Biochemist: The starting design is an 81-residue minibinder: SELAREAEEAIRLLRSAPPDVPNPRLQRIALRAALRLPEAGEGELARRLFEAIVEFLDRGSEAARRLGLEVFRELVRYRSQ

Its target is a ribbon-helix-helix domain-containing protein from Commensalibacter: MTNPYLQKRSLRLSGHQTSVALEQEFWKILEQIALQKQQSLTSFITHVDTHRPPDRPLSSALRLEALKSTSILTK

Computed backbone of the complex, before any changes:
């Protein structure tokens, strides 16, 4: 990743270390989502990782969750 | 509807557009659709639009990053009103 605005975090997901790089704006929203759900950030990210389509990278799935949370989506 | 047609065009363009070329028209259409589709009850289409934006972001260009961040910032701005 050569994008200077990416912030890389190392997280322990499902028993192994995983590195995730996202823009700070996305990290802030993901932390808020986790707090709202009464979960740790790692627990929330583990959930997203487990349920994402196999062809979607984890960082992409996390950005999508942040976008969905910042809009009013009807189910 | 015109909103739905505009959103479908935005999705198509996001998936086909050159990621390293600024596209102000695409940015405007994508942002407008992202703000208006949920309010219009078009949740499925909004989800498809957000997926296309994220796929565009994955291509890693400066233009892709700028478009995705601007949409995100405006959604946050709108929600805080």
């Amino acid at each position: 990743m050569t994008n200077p605005y990416l912030q890389k975090r190392s997280l322990r997901l499902s028993g192994h270390q995983t590195s995730v790089a996202l823009e700070q704006e996305f990290w802030k929203i993901l932390e808020q989502i986790a707090l709202q759900k009464q979960q740790s950030l790692t627990s929330f990210i583990t959930h997203v990782d487990t349920h994402r389509p196999p062809d979607r990278p984890l960082s992409s799935a996390l950005r999508l969750e942040a976008l969905k949370s910042t809009s009013i989506l009807t189910k | 509807s015109e909103l739905a047609r505009e959103a479908e065009e935005a999705i198509r363009l996001l998936r086909s557009a050159p990621p390293d070329v600024p596209n102000p028209r695409l940015q405007r259409i994508a942002l407008r659709a992202a703000l208006r589709l949920p309010e219009a009850g078009e949740g499925e289409l909004a989800r498809r639009l957000f997926e296309a934006i994220v796929e565009f972001l994955d291509r890693g260009s400066e233009a892709a990053r700028r478009l995705g961040l601007e949409v995100f910032r405006e959604l946050v701005r709108y929600r805080s009103q």

How does the binder sit?

Structural biologist: The structures and outcomes here are a model's predictions, plausible but untested by experiment. The binder's third helix lies along the target from Arg56 to Leu73. Its fourth helix meets the target's Glu23 and Glu25 and a nonpolar patch including Phe26, Ile29 and Leu67, while its second touches target Ile72.

Biochemist: With that design as the template, what does Phe50Asn do?

Structural biologist: It is predicted to weaken binding greatly. The helix 3 phenylalanine rests against target Leu67, Lys68, Ser71 and Leu73. With asparagine, the binder has no reliable placement, probably because a small polar amide cannot cover this largely greasy surface.

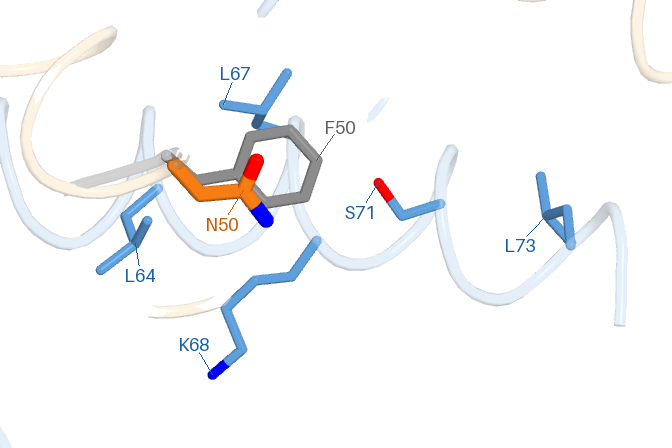
Phe50Asn near target Leu67, Lys68 and Ser71, with the old side chain gray, the new one orange and target residues blue. Each close-up shows one of several predicted models, with close polar atoms joined by dashes; the description keeps to bonds found in a majority of the models.

Biochemist: And Phe50Ile?

Structural biologist: That ranks worse than the template, and the pose is again uncertain. Isoleucine is hydrophobic, but its short, branched shape may not span the surface the ring covers.

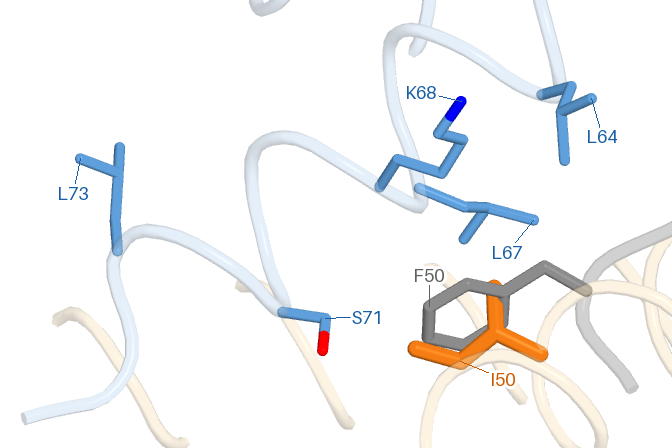
Phe50Ile beside target Leu67, Lys68 and Ser71.

Biochemist: What about Leu75Phe, in helix 4?

Structural biologist: The predicted effect is negative. Leucine only grazes target Leu67 and Thr70. The ring may be too bulky, but without a dependable pose that remains a guess.

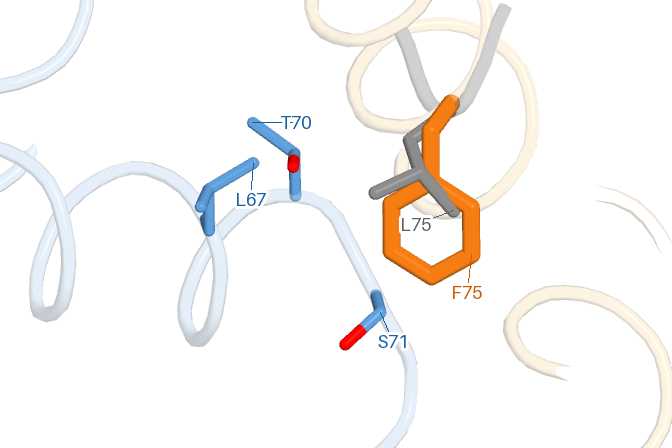
Leu75Phe laid onto the earlier design's pose, near target Leu67, Thr70 and Ser71.

Biochemist: How does Phe50Met fare?

Structural biologist: It is expected to be a weaker binder, and its position on the target is unclear. Even a flexible hydrophobic chain falls short, suggesting that the patch around target Leu67 prefers a broad, flat ring.

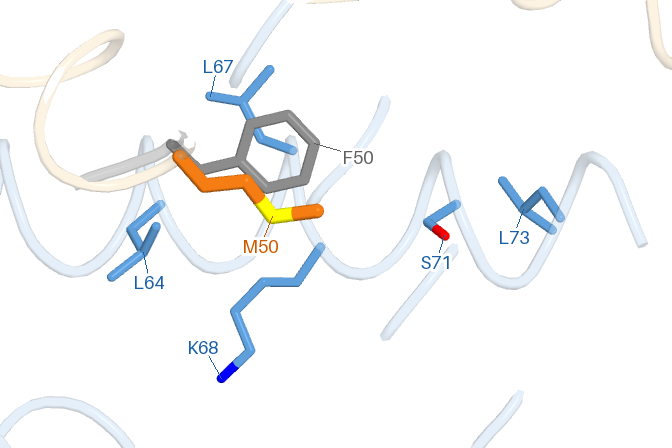
Phe50Met with target Leu67, Lys68 and Ser71.

Biochemist: And Glu51Met, next door?

Structural biologist: It ranks far worse. Glutamate forms a salt bridge with target Arg56 and leans on Leu64, whereas the variant cannot be placed with confidence. Methionine has no charge, and this template may depend on that pairing.

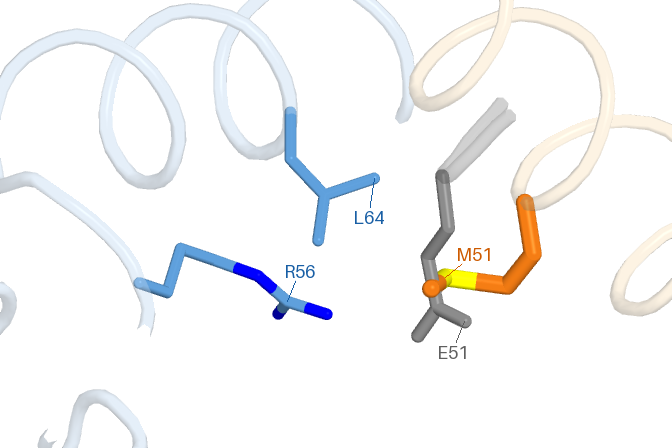
Glu51Met beside target Arg56 and Leu64.

Biochemist: What happens with Glu55Asp?

Structural biologist: It is predicted to bind better and becomes the template. This helix 3 glutamate has no lasting target contact, but aspartate makes a salt bridge with target Arg56. Being one carbon shorter perhaps holds the charge in a better place. The binder's Ile53 and Leu75 also settle against target Leu67.

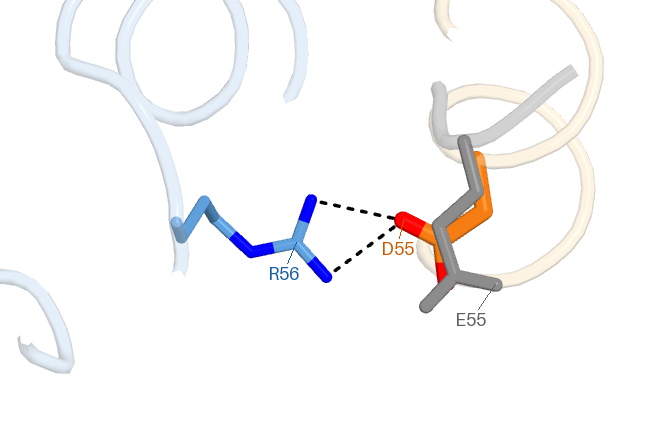
Glu55Asp with target Arg56.

Biochemist: And Pro38Ile, in helix 2?

Structural biologist: The predicted effect is strongly positive, so the change is carried forward. Both the template's proline and the isoleucine touch target Ser71, while binder Leu75 loses its contact with target Leu67. The contacts don't explain the gain. Possibly the helix is steadier once it has the backbone hydrogen-bond donor that proline lacks.

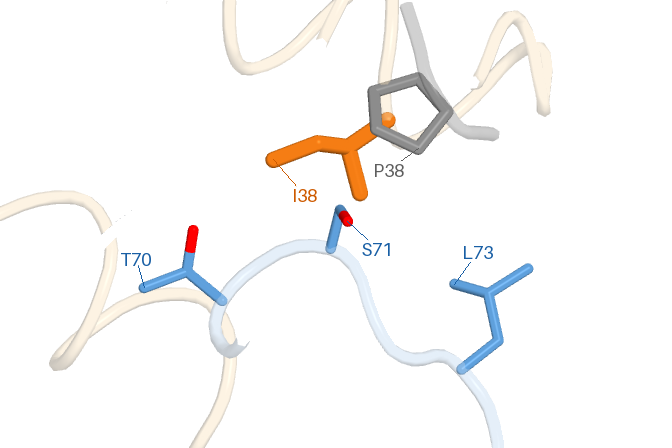
Pro38Ile near target Thr70, Ser71 and Leu73.

Biochemist: What does Gly43Asp do?

Structural biologist: It ranks about the same, so the template stays. Glycine, in helix 3, has no regular partner on the target, and aspartate merely brushes target Leu73, which offers its charge nothing.

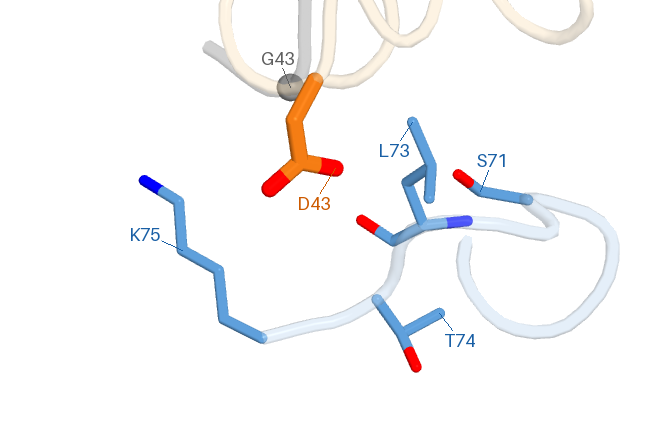
Gly43Asp near target Leu73, Thr74 and Lys75.

Biochemist: How does Leu75Phe do on this template?

Structural biologist: It is predicted to bind much worse. Leucine lies against target Thr70, and phenylalanine reaches Leu67 too. However, binder Leu57 loses its packing with target Phe26 and Arg63, as does binder Asp58 with target Ser60. The ring may make room for itself at the expense of helix 3.

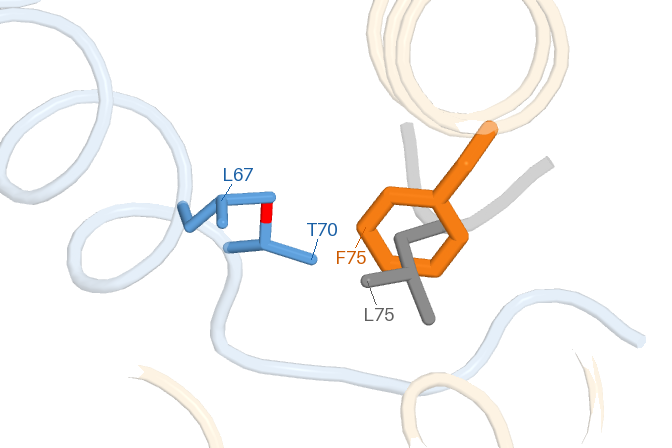
Leu75Phe beside target Leu67 and Thr70.

Biochemist: And Leu57Met?

Structural biologist: This is predicted to strengthen binding greatly, and it joins the template. Both side chains reach from helix 3 to target Phe26 and Arg63, but unbranched methionine may fit them more comfortably. Elsewhere, binder Arg66 and Arg73 gain packing against target Pro4 and Thr2, respectively, while binder Asp58 loses its packing with target Ser60.

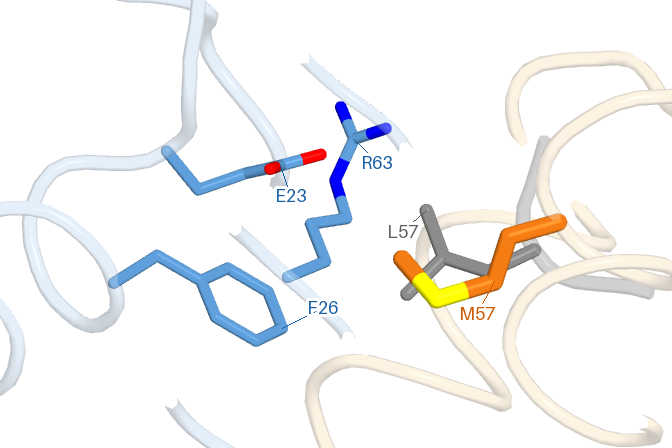
Leu57Met among target Glu23, Phe26 and Arg63.

Biochemist: What about the round with Arg66Phe?

Structural biologist: The predicted effect is neutral, and arginine stays. From helix 4 it hydrogen-bonds to the backbone of target Thr2 and rests on Pro4, whereas phenylalanine keeps only the Pro4 contact. Other losses include the salt bridge from binder Arg65 to target Glu23, so these polar links appear dispensable here.

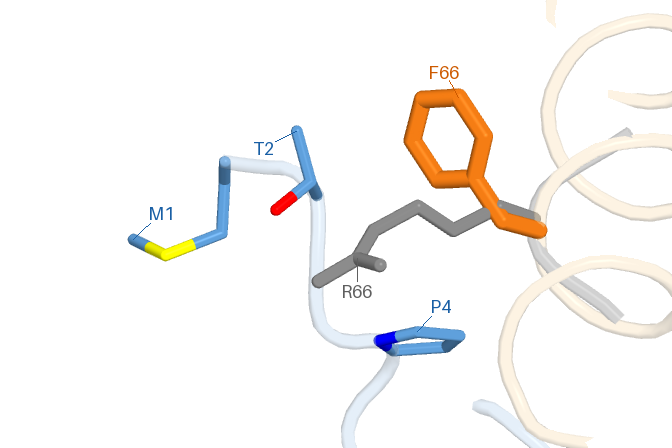
Arg66Phe near target Met1, Thr2 and Pro4.

Biochemist: And Arg47Ala, in helix 3?

Structural biologist: It is expected to bind about as well and is not kept. In the starting design, arginine sits near the like charge of target Lys68, but in this template it has no persistent contact, so there may be little repulsion to relieve. Alanine just skims target Leu64 and Lys68.

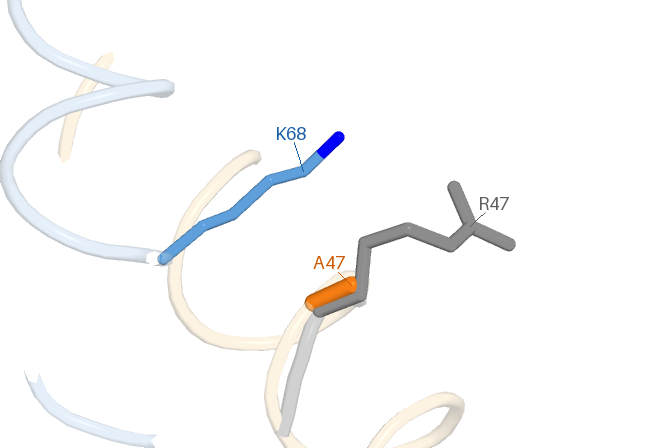
Arg47Ala with target Lys68.

Biochemist: What about Arg47Asp?

Structural biologist: It ranks level with the template, which is retained. Aspartate lies against target Lys68 but forms no salt bridge, despite its opposite charge. As with alanine, binder Arg73 loses its packing against target Thr2.

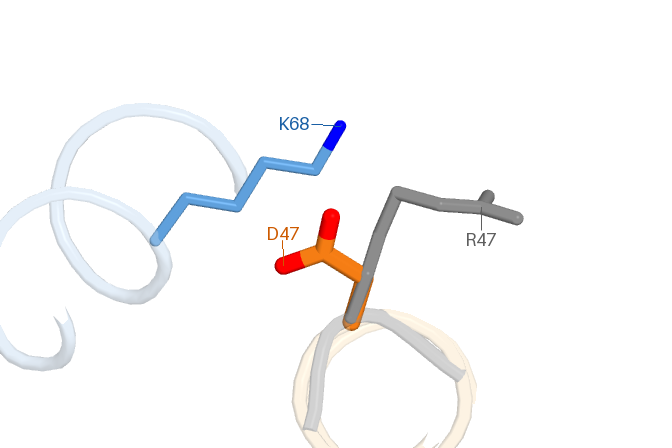
Arg47Asp beside target Lys68.

Biochemist: How does Glu51Val fare?

Structural biologist: Predicted binding hardly changes, so glutamate remains. Both residues rest on target Leu64. In this template binder Asp55 pairs with target Arg56, which may explain why removing the charge at 51 is tolerated now but costly earlier. Valine and methionine also differ in shape, however, so the comparison is imperfect.

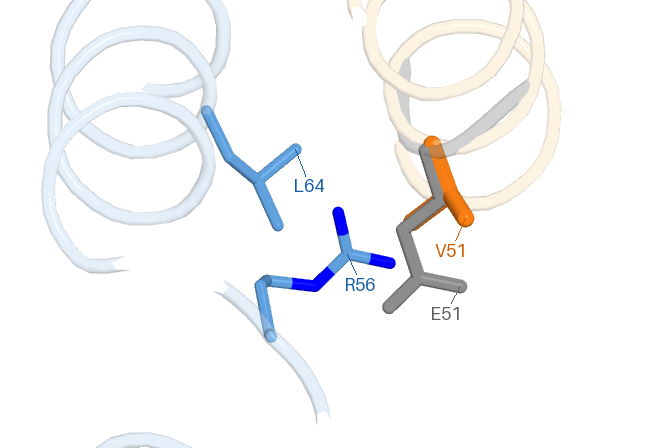
Glu51Val near target Arg56 and Leu64.

Biochemist: And Asp58His?

Structural biologist: It ranks much the same and is not adopted. This helix 3 position trades a hydrogen bond to target Ser60 for packing on target Pro57, and the bridge from binder Asp55 to target Arg56 disappears. The new packing may offset those losses.

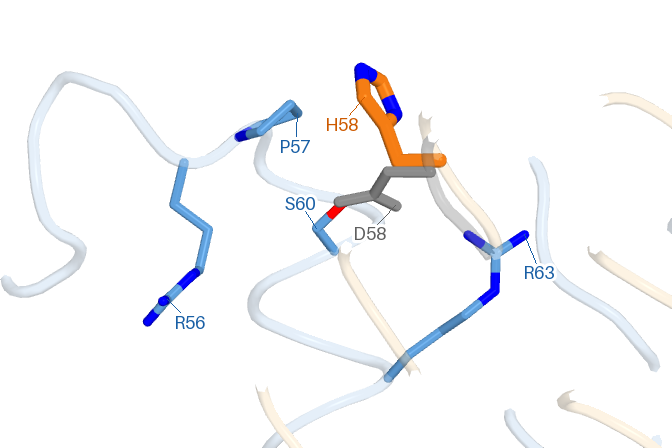
Asp58His among target Arg56, Pro57, Ser60 and Arg63.

Biochemist: What does Glu62Leu do, in helix 4?

Structural biologist: Its predicted effect is negligible, leaving the template as it is. Either side chain lies against target Pro4, a contact that presumably needs only carbon atoms and no charge.

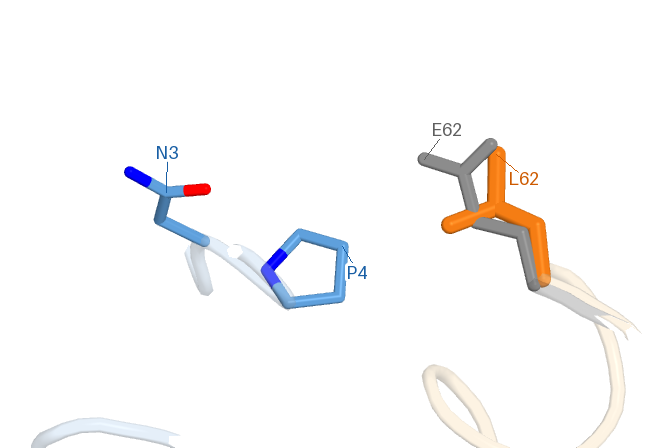
Glu62Leu beside target Asn3 and Pro4.

Biochemist: And Ile38Met?

Structural biologist: It is expected to be a comparable binder, and isoleucine stays. Methionine keeps the contact with target Ser71 and adds Thr70. That tolerance fits the idea that the earlier gain comes from removing proline.

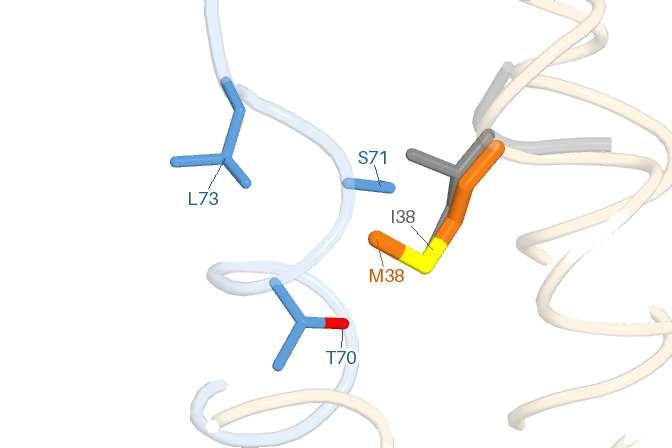
Ile38Met with target Thr70, Ser71 and Leu73.

Biochemist: What about Glu70Gln?

Structural biologist: The ranking is essentially unchanged, and the template stands. The helix 4 glutamate touches target Thr2 and hydrogen-bonds to both its side chain and its backbone. Glutamine keeps all but the backbone bond, so a neutral amide seems sufficient.

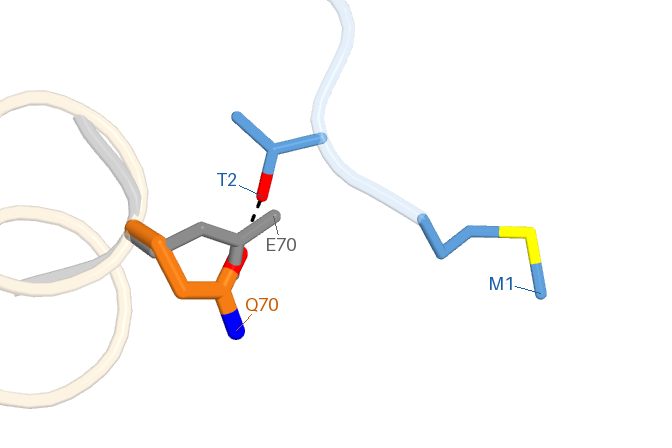
Glu70Gln near target Met1 and Thr2.

Biochemist: Which design ranks best over all the rounds?

Structural biologist: The one carrying Pro38Ile, Glu55Asp and Leu57Met, which is predicted to bind far better than the start: SELAREAEEAIRLLRSAPPDVPNPRLQRIALRAALRLIEAGEGELARRLFEAIVDFMDRGSEAARRLGLEVFRELVRYRSQ

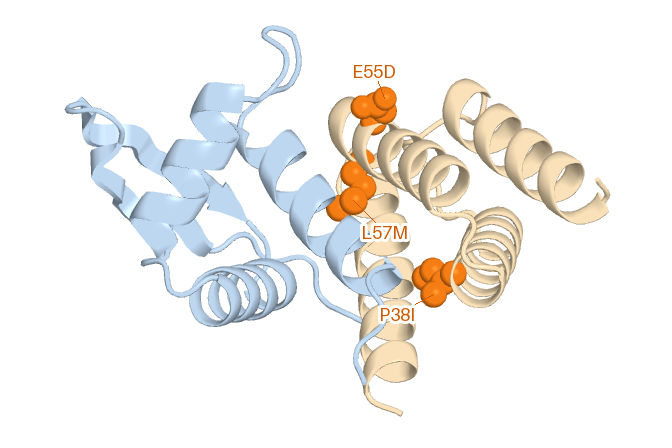
The whole final complex, with the target pale blue, the binder pale orange and side chains that differ from the start as orange spheres.

Biochemist: So what does this target want from a binder?

Structural biologist: The predictions favor a closely fitted hydrophobic core. That means an aromatic ring at binder position 50 against target Leu67, Lys68 and Ser71, and a flexible methionine at 57 against target Phe26 and Arg63. Binder Leu69 and Phe72 also lie around target Phe26, though no round tests them.

Around that core, they favor isoleucine or methionine at binder position 38 and an acid within reach of target Arg56, with aspartate preferred to glutamate at 55. On the later templates, binder positions 43, 47, 51, 58, 62, 66 and 70 tolerate the changes tried without improving. The predictions argue against proline at 38, phenylalanine in place of leucine at 75, giving up the ring at 50, and removing the acid at 51 while it is the only partner for target Arg56.